Engineer: The target is the Gsr4240 protein from Gloeobacter, or possibly one domain of it: MAGVAIFWAPTALEDLAALRANYPASYPEVKSKALSRLEAVLGNLAVFPDMGRPGSIEGTREFAISGTPFVLVYRREPQRLVVLAVRDGRMDPQAQ

The starting binder is a nanobody, numbered sequentially along its chain: EVQLVESGGGLVQTGDSLRLSCAASGSISSYEQNAWFRQAPGKQRELVARVSRDGKTKYADFAKVRFTISRDTAKQTVYLQMSSLRPEDTAVYYCAVDYRQDVYWGQGTQVTVSS

The predicted pose of the binder on its target:
């Protein structure tokens, strides 16, 4: 894989596991497509880590995963990209 | 669709200079980032230099003194000027662009530096 190495924080691994578990009724096509989009996004971010926008937490960046409701939260480090979370971008609807 | 074609590689001697070109099919001013990467035999592809749309640059440590990335928007071409070449610079050099949140690559051009 071109670019910097990808490291997954423990909380992000939990988010990934939850993502996999929450697609049981639509496996394999919907789940496989969401996971493939995540992999493609990570590959692109490894090449150009600044493609995401500044995150709500200082020092983090965010990238919406096209075709899914999910947002990747990550931090740049000199030799790696650290995935901090995979969040549902609808998780904080303001006055819902 | 973005198409990128590198040129200017070849066999050179230690200490020589070489300019690589990356001709783009579209307007390079529309790309968020333009970059050069290289891949030596048995190694992973690594960043050499990049330039953002706003003109900010970043160089790998090995390139900071000896290499310069630049753009010519009239020719839709991104350049890598390499000087004081060393045998460890031997690699296939690739251009890449960040466009519409996707990454596009050229096919690469071989640079071989003999002692």
């Amino acid at each position: 894989m071109a670019g910097v190495a990808i490291f997954w924080a423990p909380t992000a691994l939990e988010d990934l596991a939850a993502l996999r578990a929450n697609y049981p009724a639509s496996y394999p096509e919907v789940k496989s497509k969401a996971l493939s989009r995540l992999e493609a996004v990570l590959g692109n971010l490894a090449v150009f880590p600044d493609m995401g926008r500044p995150g709500s937490i200082e020092g983090t960046r965010e990238f919406a995963i096209s075709g899914t409701p999910f947002v990747l939260v990550y931090r740049r480090e000199p030799q790696r990209l650290v995935v901090l979370a995979v969040r549902d971008g609808r998780m904080d609807p303001q006055a819902q | 669709e973005v198409q990128l074609v590198e040129s200017g590689g070849g066999l050179v001697q230690t200490g020589d200079s070489l300019r690589l070109s990356c001709a783009a099919s579209g307007s390079i001013s529309s790309y968020e980032q333009n970059a050069w990467f290289r891949q030596a035999p048995g190694k992973q592809r690594e960043l050499v230099a990049r330039v953002s749309r706003d003109g900010k640059t970043k160089y790998a440590d090995f390139a900071k003194v000896r290499f310069t990335i630049s753009r010519d928007t009239a020719k839709q071409t991104v350049y890598l000027q390499m000087s004081s070449l060393r045998p460890e610079d031997t690699a296939v050099y690739y251009c890449a662009v960040d466009y519409r949140q996707d990454v596009y690559w050229g096919q690469g051009t071989q640079v071989t530096v003999s002692s």

Where do they meet?

Analyst: Around a largely hydrophobic patch of the target: helical N44 and V47, loop residues A2, F48 and M51, and strand residue F63. The target's D50 also forms a salt bridge with the binder's R50. All structures and binding outcomes here come from computation, and none is measured.

Engineer: The first mutant is N34->Y in CDR1, where the asparagine has no steady target contact. What happens?

Analyst: Predicted affinity rises, making this the incumbent. Y34 only grazes the target's F48, so the benefit is probably indirect. The binder's R50 loses its salt bridge and settles against the target's F48 and P49, while the binder's K58 is no longer near the like-charged target R76.

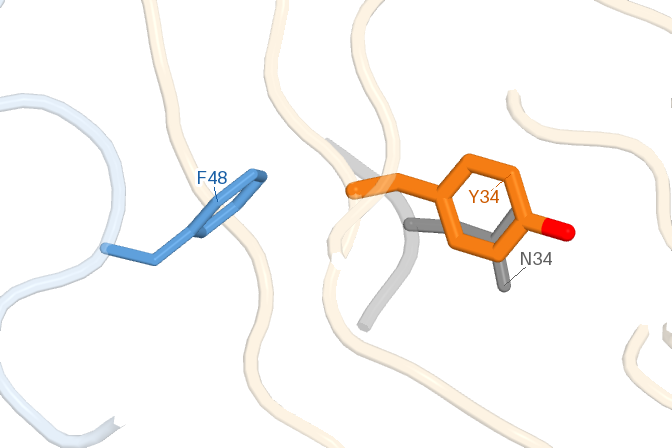
N34->Y beside the target's F48, with the old side chain gray, the new one orange and target residues blue. Throughout, dashed lines are the polar contacts of just the one model drawn; the discussion ignores those that don't recur across predictions.

Engineer: Next are R50->S in CDR2, with A96->P and V103->L in CDR3. All three old residues touch the target's F48, and V103 also meets N44 and V47.

Analyst: Predicted affinity falls sharply, and no reliable binding pose emerges. Serine could forfeit arginine's packing, proline could distort the backbone, and leucine could crowd the patch, but their effects cannot be separated.

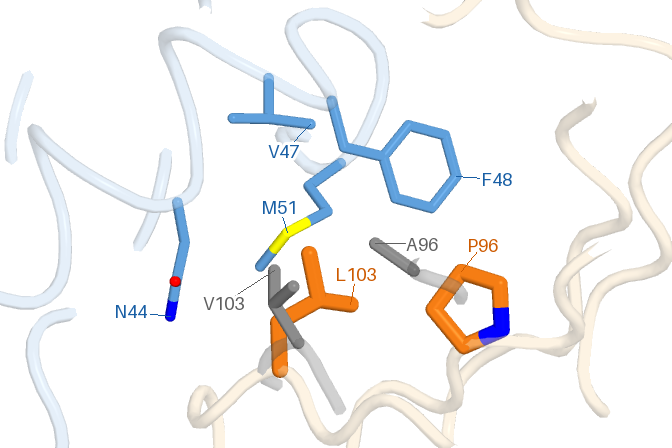
V103->L and A96->P with the target's N44, V47, F48 and M51.

Engineer: What about A35->L alone? That CDR1 alanine rests against the target's F48.

Analyst: There is a large fall in predicted affinity, with no dependable placement of the binder. Leucine suits an aromatic neighbor chemically, but it probably takes up space the ring needs.

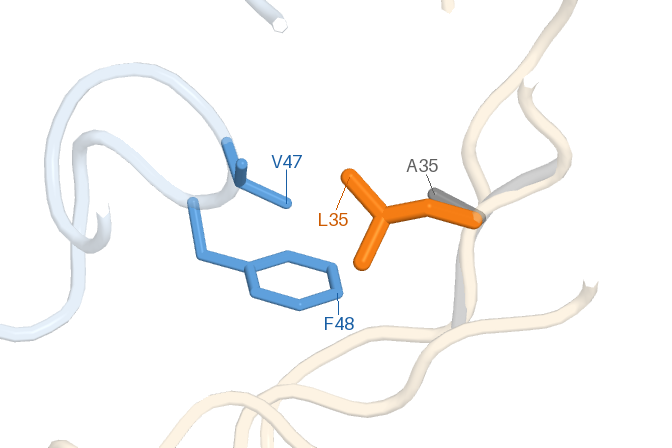
A35->L laid onto the incumbent's pose, with the target's V47 and F48.

Engineer: Suppose we combine R50->K, A96->I and V97->L. R50 lies against the target's F48 and P49, A96 contacts F48, and V97 in CDR3 just brushes it.

Analyst: Predicted affinity falls a long way, and the pose is uncertain. Lysine keeps the charge but lacks arginine's flat guanidinium group, while the other mutations add bulk near F48. Any of them could contribute.

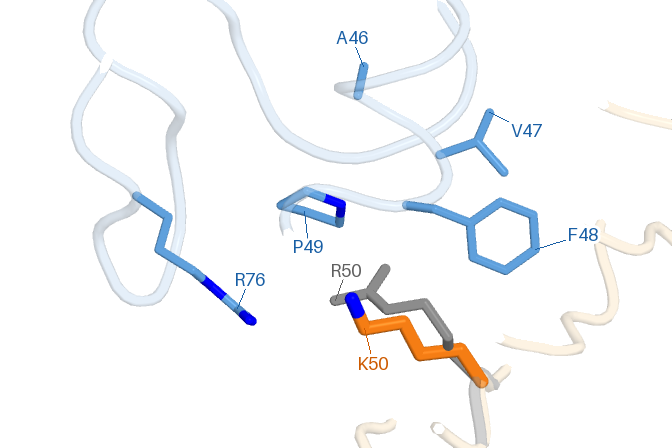
R50->K laid onto the incumbent's pose, with the target's A46, V47, F48, P49 and R76.

Engineer: How does V103->E fare? The valine sits against the target's N44, V47 and F48.

Analyst: Predicted affinity falls, and the complex has no trustworthy arrangement. A carboxylate on this mostly nonpolar surface would likely shed water without finding a compensating charge.

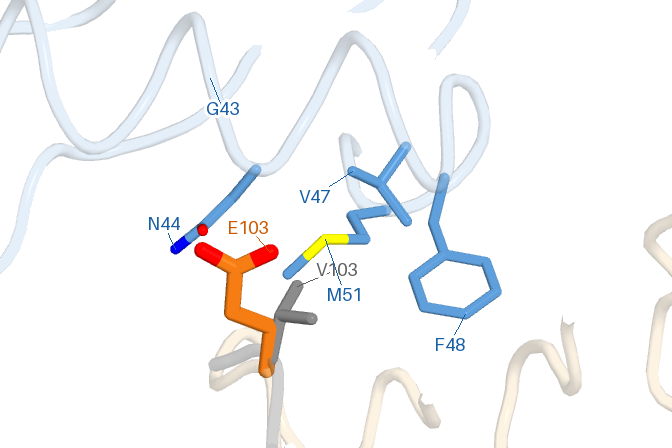
V103->E laid onto the incumbent's pose, with the target's G43, N44, V47, F48 and M51.

Engineer: Now R50->K comes with D98->H and D102->L in CDR3. R50 touches the target's F48 and P49, D98 touches F48 and M51, and D102 hydrogen-bonds to N44.

Analyst: This mutant's predicted affinity falls, with its pose unresolved. Leucine cannot make the side-chain hydrogen bond that aspartate can, but the lysine or histidine could equally be responsible.

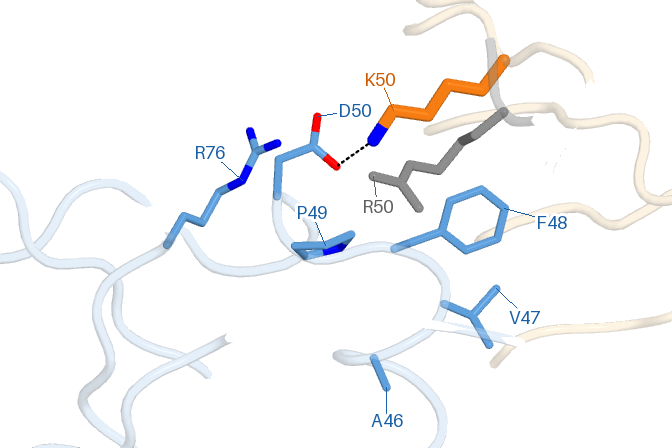
R50->K with the target's A46, V47, F48, P49, D50 and R76.

Engineer: Take A96->Y by itself, putting a ring where alanine meets the target's F48.

Analyst: Predicted affinity falls steeply, and no convincing complex forms. Aromatic rings can stack well, but this position probably has too little room for tyrosine.

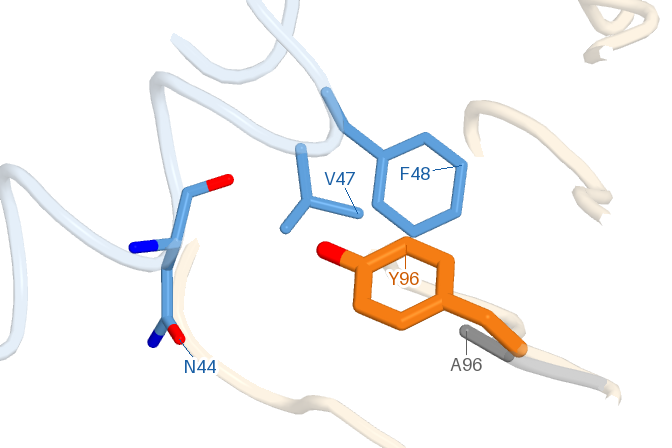
A96->Y laid onto the incumbent's pose, with the target's N44, V47 and F48.

Engineer: And Y34->R? The tyrosine makes only glancing contact with the target's F48.

Analyst: Predicted affinity is about level, so the incumbent keeps Y34. Arginine skims F48 just as lightly, and the binder's R50 loses contact with the target's P49. Whatever tyrosine offers over the original asparagine apparently does not require an aromatic ring.

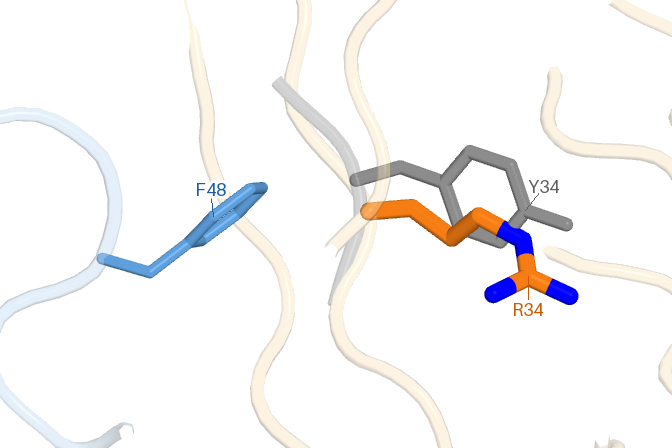
Y34->R beside the target's F48.

Engineer: What does A96->L do to that alanine's contact with the target's F48?

Analyst: It brings a large fall in predicted affinity and leaves the pose in doubt. Leucine and tyrosine each do badly alone, and the mutants containing proline or isoleucine here do too. That suggests a tight size limit at 96.

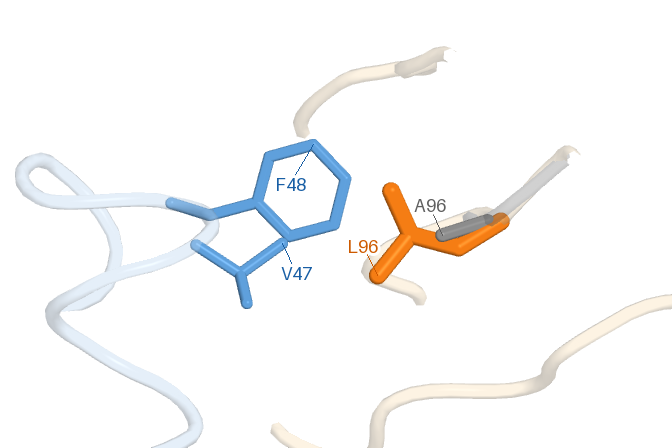
A96->L laid onto the incumbent's pose, with the target's V47 and F48.

Engineer: Consider A35->W, V97->L and D102->I together. A35 touches the target's F48, V97 grazes it, and D102 hydrogen-bonds to N44.

Analyst: Predicted affinity falls heavily, without a credible pose. Tryptophan is a plausible cause, since even leucine at 35 is poorly tolerated, but this mutant does not isolate it.

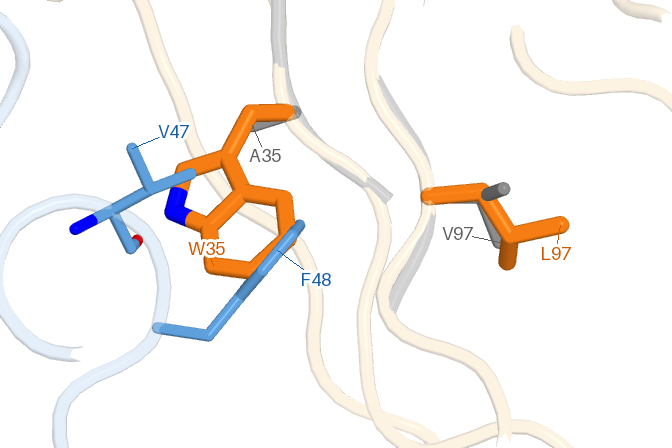
A35->W and V97->L laid onto the incumbent's pose, with the target's V47 and F48.

Engineer: Next is D98->L alone, where aspartate lies against the target's F48 and M51.

Analyst: Predicted affinity rises, and this becomes the incumbent, carrying Y34 and L98. Leucine touches the same residues, so removing a charge from their nonpolar surroundings may be what helps. Hydrogen bonds also appear elsewhere: binder S52 to target D50, binder R53 to the backbone of target M51, and binder Q101 to target R37.

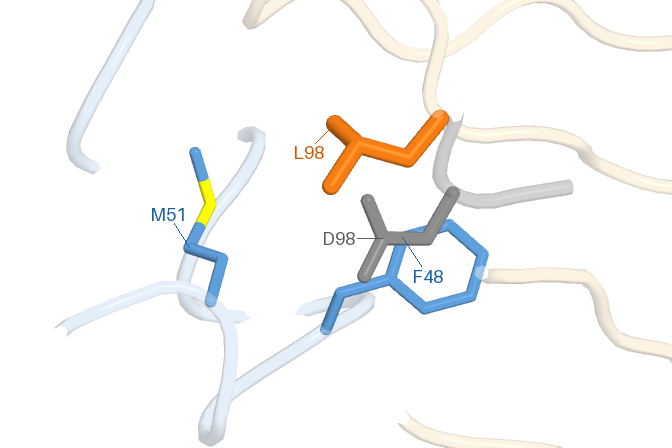
D98->L with the target's F48 and M51.

Engineer: How about Q33->N, shortening a CDR1 side chain that leans on the target's F48?

Analyst: Predicted affinity falls, so the incumbent stands. N33 still reaches F48, but the hydrogen bonds from the binder's S52 and R53 disappear. In this background, the shorter amide may shift how neighboring CDR2 meets the target.

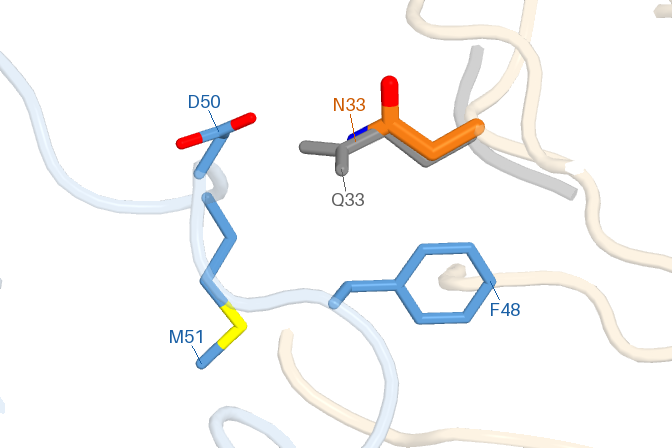
Q33->N with the target's F48, D50 and M51.

Engineer: L98->I swaps in an isomer where leucine contacts the target's F48 and M51. Does that matter?

Analyst: Predicted affinity falls sharply, and the binder has no reliable placement. Hydrophobicity alone evidently does not suffice. Isoleucine branches next to the backbone, which may crowd the ring or disturb CDR3.

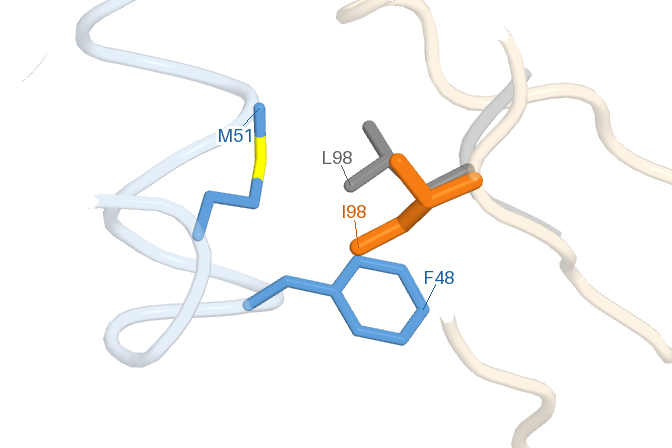
L98->I with the target's F48 and M51.

Engineer: Then come Q33->N, A35->G and L98->G together. All three old residues contact the target's F48, and L98 also meets M51.

Analyst: Predicted affinity rises greatly, giving a new incumbent. N33 stays against F48, G35 only brushes it, and G98 lightly touches F48 and M51. The binder's R45 gains contact with the target's A2, and its R50 is no longer close to the target's R76, though a salt bridge from binder D102 to target R37 is lost.

The glycines may let F48 settle more comfortably, with 98 still uncharged. No single mutation can take the credit, and Q33->N, unfavorable alone, may either help here or simply be outweighed.

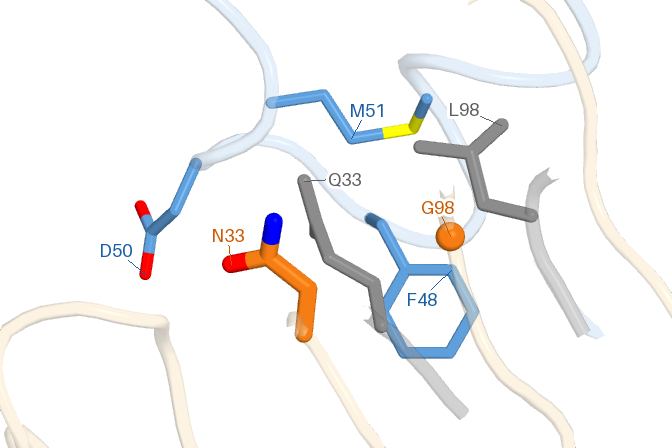
Q33->N and L98->G with the target's F48, D50 and M51.

Engineer: What follows from G35->N, where glycine has only slight contact with the target's F48?

Analyst: A steep fall in predicted affinity, with no well-defined pose. Polar asparagine fares badly, as nonpolar leucine does, which points to size as the likely constraint.

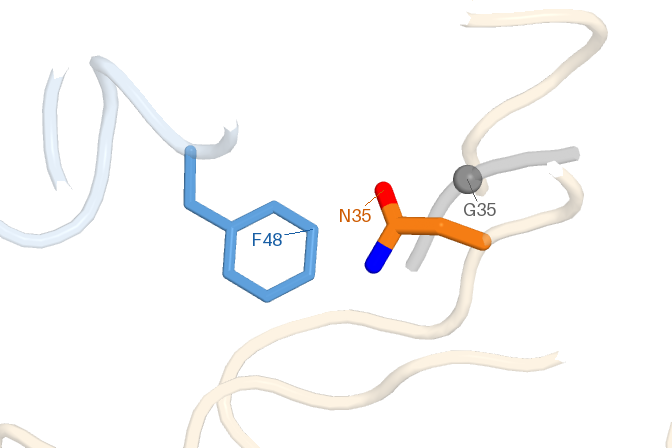
G35->N beside the target's F48.

Engineer: And R100->K in CDR3? The arginine skims the target's M51 and F63.

Analyst: Predicted affinity is essentially unchanged, and the incumbent keeps R100. Lysine retains the charge and the same faint contacts, consistent with a peripheral position.

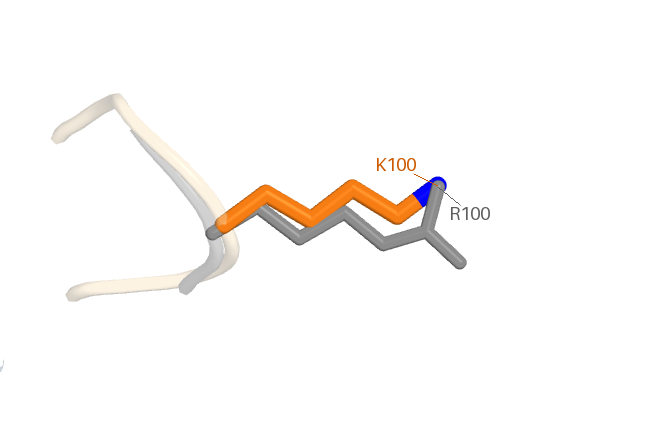
R100->K, with no target residue close enough to be drawn.

Engineer: Which design comes out best overall?

Analyst: The one carrying Q33->N, N34->Y, A35->G and D98->G relative to the start. Its predicted affinity is far higher, and its interface is modelled with confidence: EVQLVESGGGLVQTGDSLRLSCAASGSISSYENYGWFRQAPGKQRELVARVSRDGKTKYADFAKVRFTISRDTAKQTVYLQMSSLRPEDTAVYYCAVGYRQDVYWGQGTQVTVSS

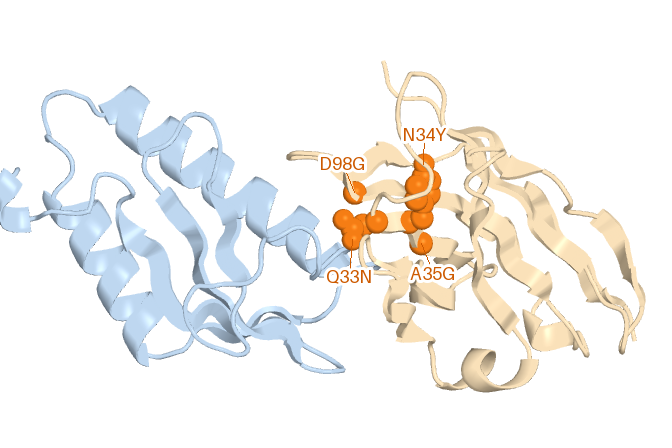
The whole final complex, with the target pale blue, the binder pale orange and side chains that differ from the start as orange spheres.

Engineer: So what does this target want from a binder?

Analyst: The predictions favor a snug pocket for the target's F48, lined by the binder's N33, F37, R50, A96 and V103. Binder F37 and W105 cover the target's A2 and V47 with aromatic surface, while R45 makes backbone hydrogen bonds with the target's M1 and A2. Polar contacts complete the rim: binder S52 hydrogen-bonds to target D50, and binder Q101 to target N44 and the backbone of A64 and S66. These framework and rim positions are not varied, so their importance is inferred from the structure.

On the binder, the favored choices are glycine or alanine at 35, alanine at 96 and nonpolar valine at 103. Position 98 does best uncharged, as leucine or, alongside N33 and G35, as glycine. Position 34 takes tyrosine or arginine, and 100 takes arginine or lysine. Keeping R50 and D102 is prudent, although they are only replaced in combinations.

The predictions argue against larger side chains at 35 or 96, isoleucine at 98, glutamate at 103, and shortening Q33 on its own. Above all, they favor leaving room for the target's F48.